Interviewer: The target is the LWR-salt protein, with this sequence: MNARYVFGVRLRLEPDRSDVSVEPATVETTISIEAPEPGADGWRFFRNTLWHGELSDHEYGCRLAEDWLERSGEIEAVDFRELRADEAYVEALKTEIAADLEAFNAETVTEALSKYLGSSIRVE

The binder is an antibody Fv, whose VH and VL start as: VH: QVQLVQSGAEVKKPGSSVKVSCKASGYTLLKADLSWVRQAPGQGLEYLGIIFIFDEQANYNEKFKGRVTITADKSTSTAYMELSSLRSEDTAVYYCAREGEITGGGGGSADVWGQGTMVTVSS VL: DVVMTQSPLSLPVTLGQPASISCRSSQSFLDDKGFIYLYWFQQRPGQSPRRLIYEDSRRLSGVPDRFSGSGSGTDFTLKISRVEAEDVGVYYCMQSNFKGGTFGQGTKLEIK

The two are predicted to dock like this:
């Protein structure tokens, strides 16, 4: 079973040569981060990081992108796009959430998923 | 392709019960929550309830005073809505609807609605 | 007990002109972080309903960009920038809290 968190990242590229009159470029790219298997260490990433399919803290999101890209100070914006997952992963995720709904402050699996991931799960 | 196929039209007497079925094509549909909505002739939409498949839990609109029961049978990929103590004002088209593949894959998911089941309550 | 009130209930519009439908709730939908659980549905004559807008302003796939949703707190609006013949039908707002939902009365859009 496979899943990835997909983020959009906007980078501001500054020219290395200050004697060249070039407009600062912005580059938009995507980052795919492997999602831990449900129940494994770090599997609750979405609970801690997302709210209704968006990063809950923009500054923290930028720091995550800096760590993922091994770049500092160049991240202009980060947005969450989707959790891209196969059916087996989604089934396992629901099972683990159902086993501990209290940790998600939710009464149903649907509430938990929607509250943190919104409509951002893409099944492939 | 996912489809919801509902049972046929019914004519009922007041005080009786009706049970409408909603059969999903394929197993993946009953991994999604199913809602029931009705529409009286010439009237608007009215929410009846939802079944949360993974939790095996149903929630209901309080208006129906415990007259509605929503269930699902995973082995046949079929959901049911039963309305008891029927009254003439229960005459309506009853729809089942899926709320998206998983929890509303909004950007790429399509709504899936059944074709509707006409229930007529008359003496 | 949430009550959803739409206005107008009947909306005759000239082809190509904008249309605006209001929806007011008796209670705020906002969760702990200000999230809004509001949907807009379209029902064309003789058809099952279809969802157009989720989360107040986000269009489902295949919904034309002439449809837009907005609002905050208790007041919400669906706008059609340029009405086309295929837009004839009844429009419903609905709030949801994952335990249930409540529809507005519907707004019938007709071509003059």
């Amino acid at each position: 079973m496979n899943a990835r968190y997909v983020f959009g990242v906007r980078l501001r590229l500054e020219p290395d040569r200050s004697d060249v009159s070039v407009e600062p470029a912005t580059v938009e790219t995507t980052i795919s981060i492997e999602a831990p298997e449900p129940g494994a260490d770090g599997w609750r990433f979405f609970r801690n990081t997302l709210w209704h399919g968006e990063l809950s803290d923009h500054e923290y999101g930028c720091r995550l992108a800096e760590d993922w890209l091994e770049r500092s100070g160049e991240i202009e914006a980060v947005d969450f796009r989707e959790l891209r997952a196969d059916e087996a992963y989604v089934e396992a995720l629901k099972t683990e959430i159902a086993a501990d709904l209290e940790a998600f402050n939710a009464e149903t699996v649907t509430e938990a998923l929607s509250k943190y991931l919104g409509s951002s799960i893409r099944v492939e | 392709q996912v489809q919801l196929v509902q049972s046929g039209a019914e004519v009922k007497k007041p005080g009786s019960s009706v049970k409408v079925s909603c059969k999903a094509s394929g197993y993946t549909l009953l991994k999604a929550d199913l809602s029931w909505v009705r529409q009286a002739p010439g009237q608007g939409l009215e929410y009846l309830g939802i079944i949360f498949i993974f939790d095996e839990q149903a929630n209901y609109n309080e208006k129906f005073k415990g007259r509605v029961t929503i269930t699902a049978d995973k082995s046949t990929s079929t959901a049911y809505m039963e309305l008891s103590s029927l009254r003439s004002e229960d005459t309506a088209v009853y729809y089942c609807a899926r709320e998206g593949e998983i929890t509303g894959g909004g950007g790429g998911s399509a709504d899936v609605w059944g074709q509707g089941t006409m229930v007529t309550v008359s003496s | 007990d949430v009550v959803m009130t739409q206005s107008p209930l009947s909306l005759p519009v000239t082809l190509g002109q904008p249309a605006s439908i209001s929806c007011r709730s008796s209670q705020s939908f906002l969760d702990d972080k200000g999230f809004i659980y509001l949907y807009w549905f379209q029902q064309r004559p003789g058809q099952s309903p279809r969802r157009l807008i989720y989360e107040d302003s986000r269009r489902l796939s295949g919904v034309p960009d002439r449809f837009s949703g907005s609002g905050s707190g208790t007041d919400f609006t669906l706008k059609i920038s340029r009405v086309e013949a295929e837009d004839v039908g009844v429009y419903y707002c609905m709030q949801s809290n994952f335990k249930g939902g409540t529809f507005g009365q519907g707004t019938k859009l007709e071509i003059k």

What site are we looking at?

Designer: A surface made of helices, strands and the loops between them. Every structure and binding effect here is computed, and none is measured. Numbering runs sequentially along each chain, without an antibody scheme. Each variant is built on the best design so far, the reference.

Interviewer: We begin with VH K31L in CDR-H1 and VL Y37F in CDR-L1. The starting design has no reliable pose, so the old contacts are unknown. Does the pair disrupt association with the target?

Designer: No, predicted association is promoted, and this becomes the reference. VH L31 lies against target E87 and E91, its backbone hydrogen-bonding to K94, while VL F37 rests on target S114. Less polar side chains may settle more easily here, but neither substitution is tested alone.

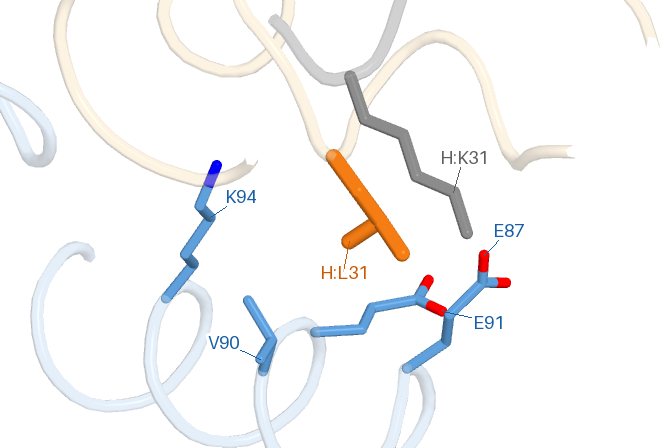
VH K31L, with the old side chain gray, the new one orange, and target E87, V90, E91 and K94 blue. Only one of the repeated predictions is pictured each time, with dashes for its possible hydrogen bonds; some don't hold up in repeat predictions, and the text doesn't count them.

Interviewer: VH T28 hydrogen-bonds to target E87, and VH I102, in CDR-H3, sits against target L113. Is the T28N, I102Y variant a stronger binder?

Designer: Yes, it is predicted to be stronger, and both carry forward. VH N28 only grazes target E87 and E91, and VH Y102 target V90 and V123. Elsewhere, VH L30 gains a backbone hydrogen bond to target K94, VH F54 reaches target T95, and VL F37 moves from target S114 to H52. Some other packing is lost, so the benefit may come from overall reseating.

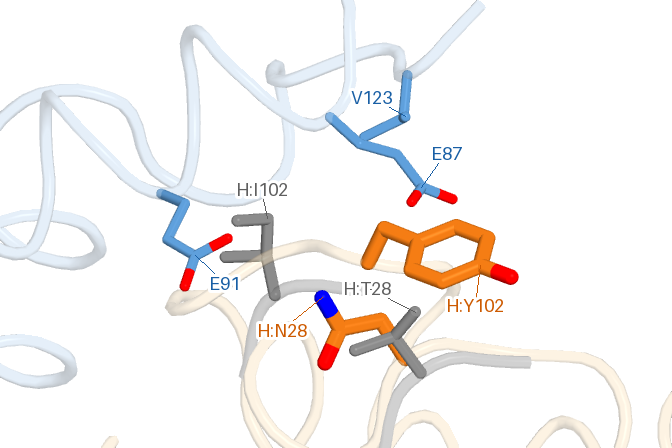
VH T28N and I102Y near target E87, E91 and V123, with the old binder laid onto the new pose.

Interviewer: VH A32 brushes target K94, and VL F37 now leans on target H52. Good or bad for binding: VH A32V with VL F37W?

Designer: Bad, in the prediction. VH V32 holds no steady contact, and VL W37 only skims target H52, S114 and S119. The added bulk may fit poorly at either position.

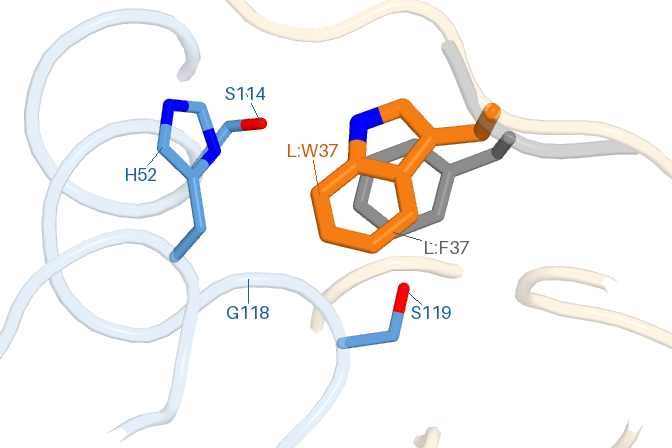
VL F37W near target H52, S114, G118 and S119.

Interviewer: VH F52, in CDR-H2, rests on target T110, and VL F35, in CDR-L1, on target H52 and K115. Do VH F52E and VL F35I disrupt association?

Designer: No, predicted association is essentially unaffected, so the reference stays. VH E52 hydrogen-bonds to target T108, T110 and the V109 backbone. However, VH D55 loses its hold on that stretch, and VL I35 keeps only target H52. Gains and losses plausibly cancel.

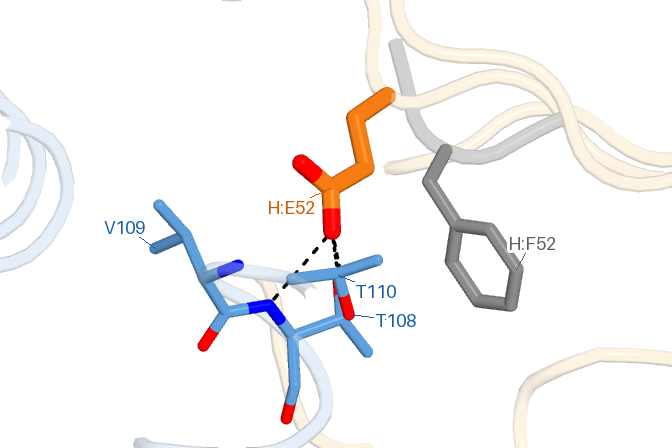
VH F52E near target T108, V109 and T110.

Interviewer: VH Y102 lightly touches target V90 and V123, while VL D32 has no steady partner. Is the VH Y102N, VL D32P variant a stronger binder?

Designer: No, it is expected to bind about as well, and is not kept. The pose shifts, with VH N102 against target S119 and VL P32 grazing target W51. The tyrosine may contribute little in this reference.

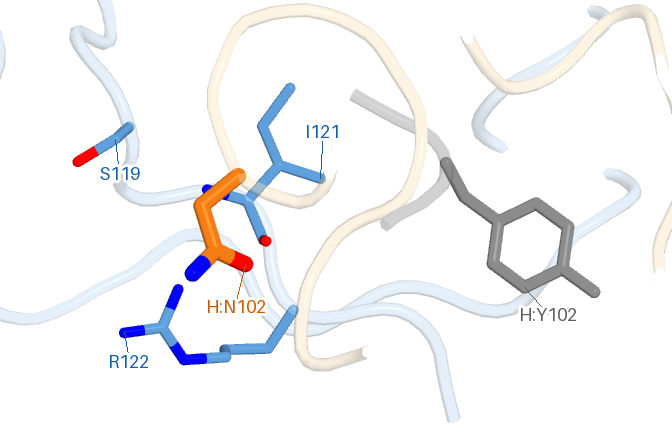
VH Y102N near target S119, I121 and R122, with the old binder overlaid on the new pose.

Interviewer: VH G105, in CDR-H3, skims target S119, and VL F35 covers target H52 and K115. Good or bad for binding: VH G105H with VL F35Q?

Designer: Bad, as computed. VH H105 merely brushes target E82 and S119, VL Q35 has no stable contact, and VL F37 loses target H52. Lost aromatic packing is a likely cause, though the histidine could contribute.

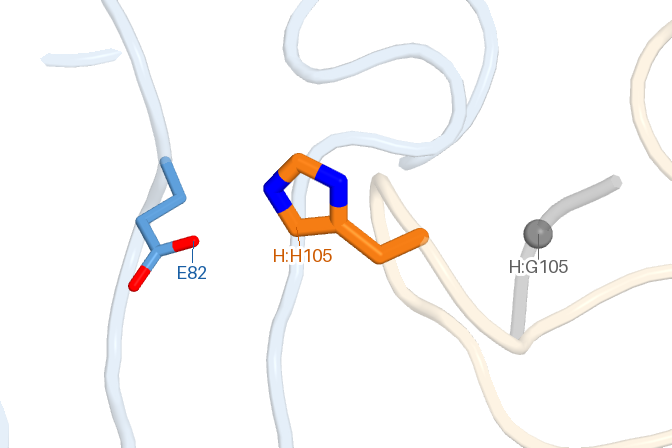
VH G105H near target E82, with the old binder overlaid on the new pose.

Interviewer: VH D33, in CDR-H1, hydrogen-bonds to target T110, and VL E55, in CDR-L2, just reaches target S119. Do VH D33Q and VL E55H disrupt association?

Designer: Yes, predicted association is severely disrupted, leaving no reliable pose. The short aspartate may suit the threonine's hydroxyl, but two negative charges go at once, and their effects can't be separated.

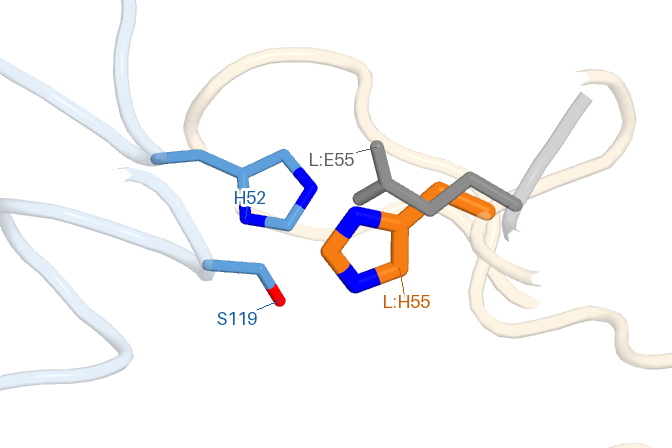
VL E55H near target H52 and S119, with the variant laid onto the earlier pose.

Interviewer: VH G104, in CDR-H3, has no lasting contact. Is the G104R variant a stronger binder?

Designer: No, modelled binding is about the same, so glycine stays. The arginine only grazes target S119. Hydrogen bonds appear from VH N28 to target E91 and between the backbones of VH T103 and target I121, without evident benefit.

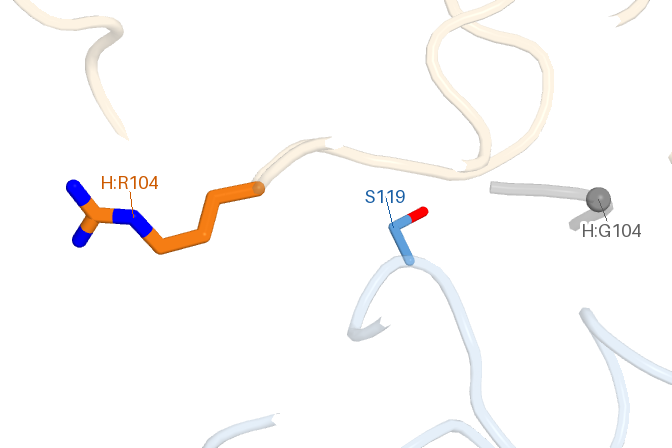
VH G104R near target S119, with the old binder overlaid on the new pose.

Interviewer: VH F54, in CDR-H2, nestles among target K94, T95, A98 and V109. Good or bad for binding: VH F54L together with VH G104R?

Designer: Bad, by prediction, and the pose becomes uncertain. Since G104R alone is neutral, suspicion falls on the leucine or the combination. Leucine may cover that mostly helical patch less fully than a ring does.

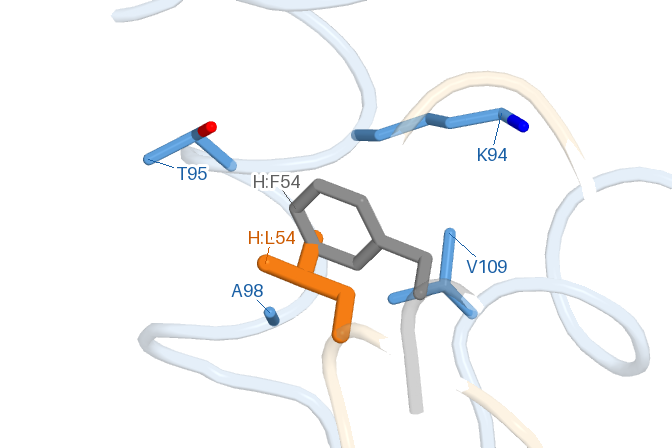
VH F54L near target K94, T95, A98 and V109.

Interviewer: At those same positions, do VH F54H and G104V disrupt association?

Designer: Yes, computed association is badly disrupted, with no dependable pose. A polar histidine may be a poor match for target A98 and V109, and valine may restrict the loop. Either could be responsible.

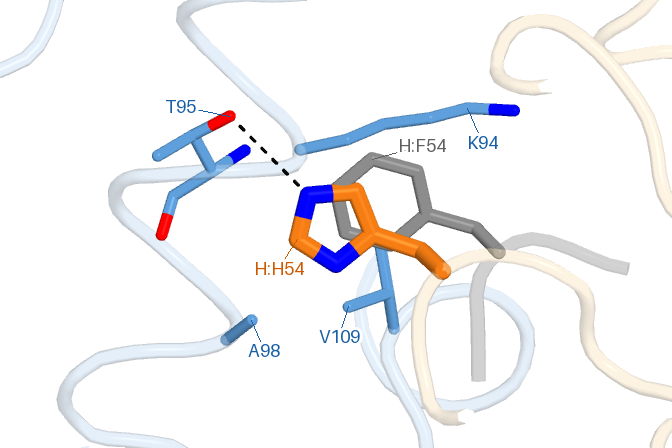
VH F54H near target K94, T95, A98 and V109.

Interviewer: VH G106, in CDR-H3, brushes target S119, and VL F35 lies on target H52 and K115. Is the VH G106S, VL F35T variant a stronger binder?

Designer: No, it's predicted to be weaker. VH S106 finds no steady partner. VL T35 hydrogen-bonds to target H52, which perhaps fails to repay the ring's lost packing, though losing glycine may also cost something.

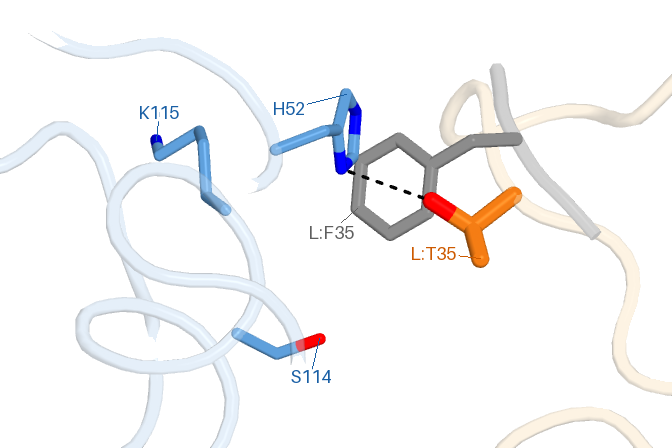
VL F35T near target H52, S114 and K115.

Interviewer: VH Q57, in CDR-H2, skims target E107 and T108, while VH F54 occupies its patch around target K94. Good or bad for binding: VH F54L with Q57K?

Designer: Neither good nor bad in the prediction, so neither is kept. VH L54 retains only target K94, and VH K57 hydrogen-bonds to the backbone of target E107. That bond may offset the lost packing.

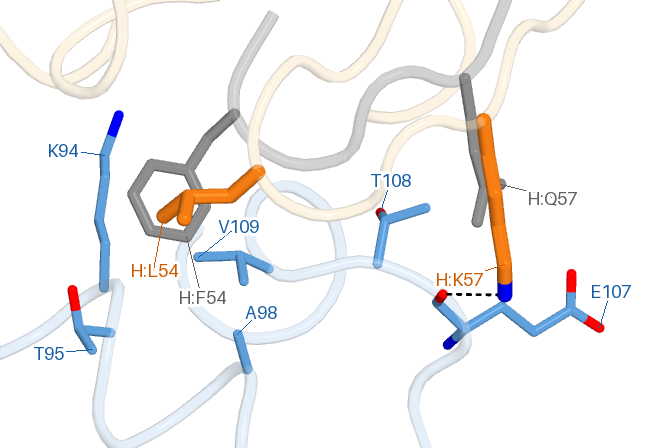
VH F54L and Q57K near target K94, T95, A98, E107, T108 and V109.

Interviewer: Now VH F54L comes with VH Y102H, where the tyrosine grazes target V90 and V123. Does this pair disrupt association?

Designer: Yes, modelled association is disrupted. VH L54 again keeps only target K94, and VH H102 lightly touches target G118, S119 and I121. New contacts elsewhere apparently fail to compensate.

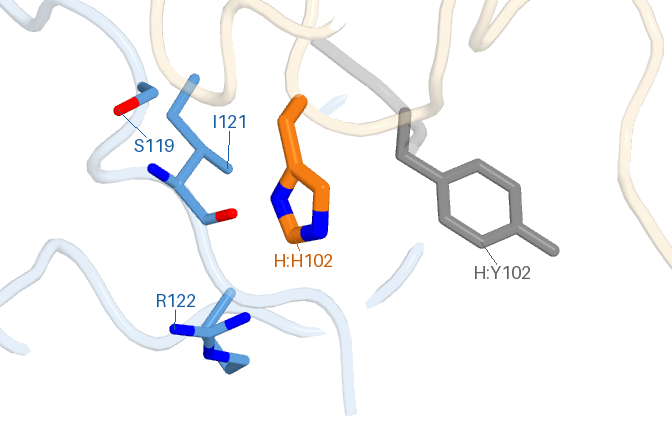
VH Y102H near target S119, I121 and R122, with the old binder overlaid on the new pose.

Interviewer: VH G104 still lacks a steady partner. Is the G104T variant a stronger binder?

Designer: No, it is expected to bind about as well, and the reference stands. The threonine just reaches target R122, probably too lightly to matter.

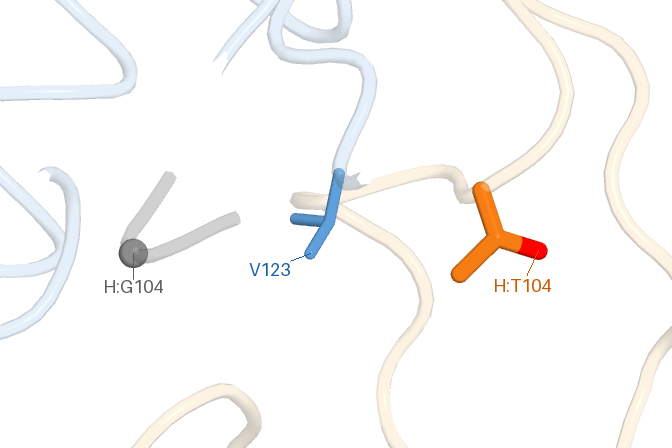
VH G104T near target V123, with the old binder overlaid on the new pose.

Interviewer: Next door, VH T103 makes glancing contact with target I121. Good or bad for binding: T103L?

Designer: Good, by a large predicted margin, and this is the new reference. VH L103 packs against target I121. The VH Y102 backbone pairs with that of target S120, and hydrogen bonds form from the VH E101 backbone to target S119 and from VH N28 to target E91. Leucine offers isoleucine a larger, nonpolar surface, which likely seats CDR-H3 along the target strand.

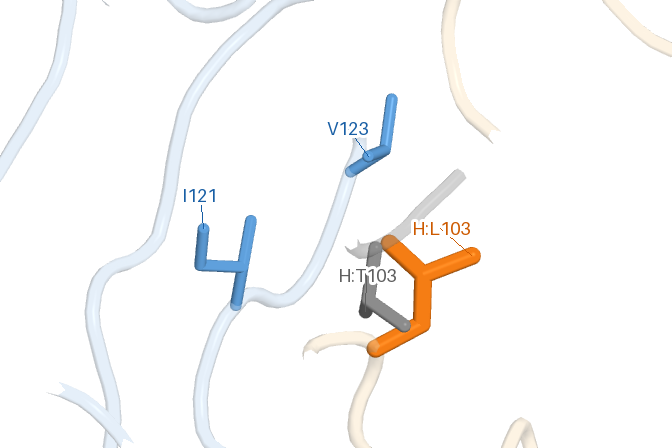
VH T103L near target I121 and V123.

Interviewer: In this reference, VH Y102 lies against target K94, T110, L113 and I121, hydrogen-bonds to K94, and pairs backbones with S120 and I121. Does VH Y102F disrupt association?

Designer: Yes, predicted association is greatly disrupted. The ring still meets target T110, L113 and I121, but the K94 contacts and backbone pairing vanish. Only a hydroxyl is removed, so it probably anchors the loop. Asparagine is tolerated in the earlier reference, where the tyrosine has no such role.

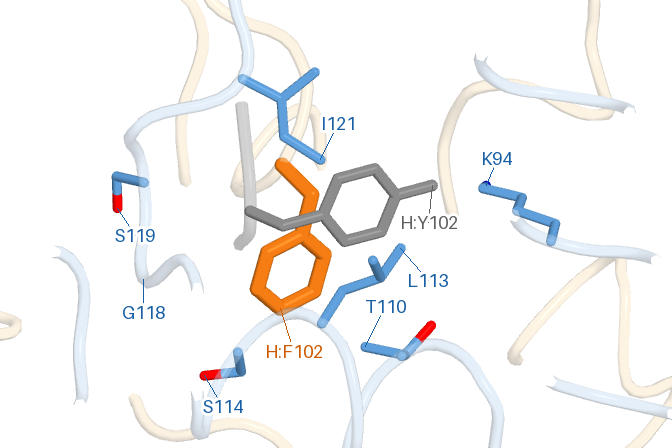
VH Y102F near target K94, T110, L113 and I121.

Interviewer: VH G104 now pairs backbones with target S119 and I121, and VL G34, in CDR-L1, has no steady contact. Is the VH G104Q, VL G34D variant a stronger binder?

Designer: Yes, it is predicted to be stronger, and both are kept. VH Q104 preserves the pairing, hydrogen-bonds to target E82 and rests on R122, while VL D34 finds no stable partner. The seated loop may put glutamine within reach of those residues, but its share of the gain isn't isolated.

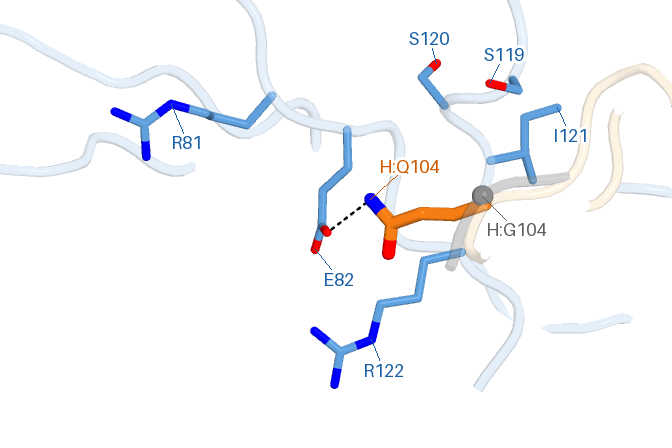
VH G104Q near target E82, S119, I121 and R122.

Interviewer: Which design comes out best overall?

Designer: That one, with VH T28N, K31L, I102Y, T103L and G104Q, plus VL G34D and Y37F. Its interface is confidently modelled, and its predicted binding is far better than the starting design's.

Its sequence is: VH: QVQLVQSGAEVKKPGSSVKVSCKASGYNLLLADLSWVRQAPGQGLEYLGIIFIFDEQANYNEKFKGRVTITADKSTSTAYMELSSLRSEDTAVYYCAREGEYLQGGGGSADVWGQGTMVTVSS VL: DVVMTQSPLSLPVTLGQPASISCRSSQSFLDDKDFIFLYWFQQRPGQSPRRLIYEDSRRLSGVPDRFSGSGSGTDFTLKISRVEAEDVGVYYCMQSNFKGGTFGQGTKLEIK

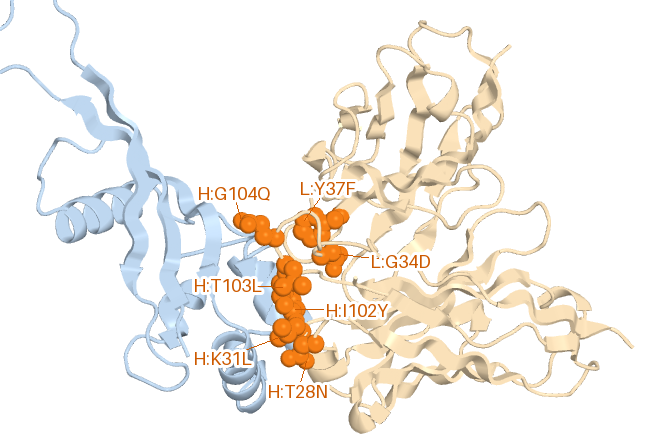
The whole final complex, with the target pale blue, the binder pale orange, and side chains that differ from the start as orange spheres.

Interviewer: So what does this target want from a binder?

Designer: The predictions favor a CDR-H3 that pairs its backbone with target S119 through I121. The clearest evidence supports a hydrophobic leucine at VH 103 against target I121, and a tyrosine at VH 102 whose hydroxyl reaches target K94. Glutamine at VH 104 adds a link to target E82.

Around that core, where the evidence comes from paired substitutions, they favor phenylalanine at VH 54 against target K94, T95 and V109, and at VL 35 and 37 around target H52. Polar VH N28 and nonpolar VH L31 meet the helix around target E87, while VH D33 hydrogen-bonds to target T110.

They argue against removing the VH Y102 hydroxyl once the loop is seated, or replacing VH D33 and VL E55 together. Swapping those phenylalanines is also best avoided: such variants at most break even in predicted binding, even when new hydrogen bonds appear.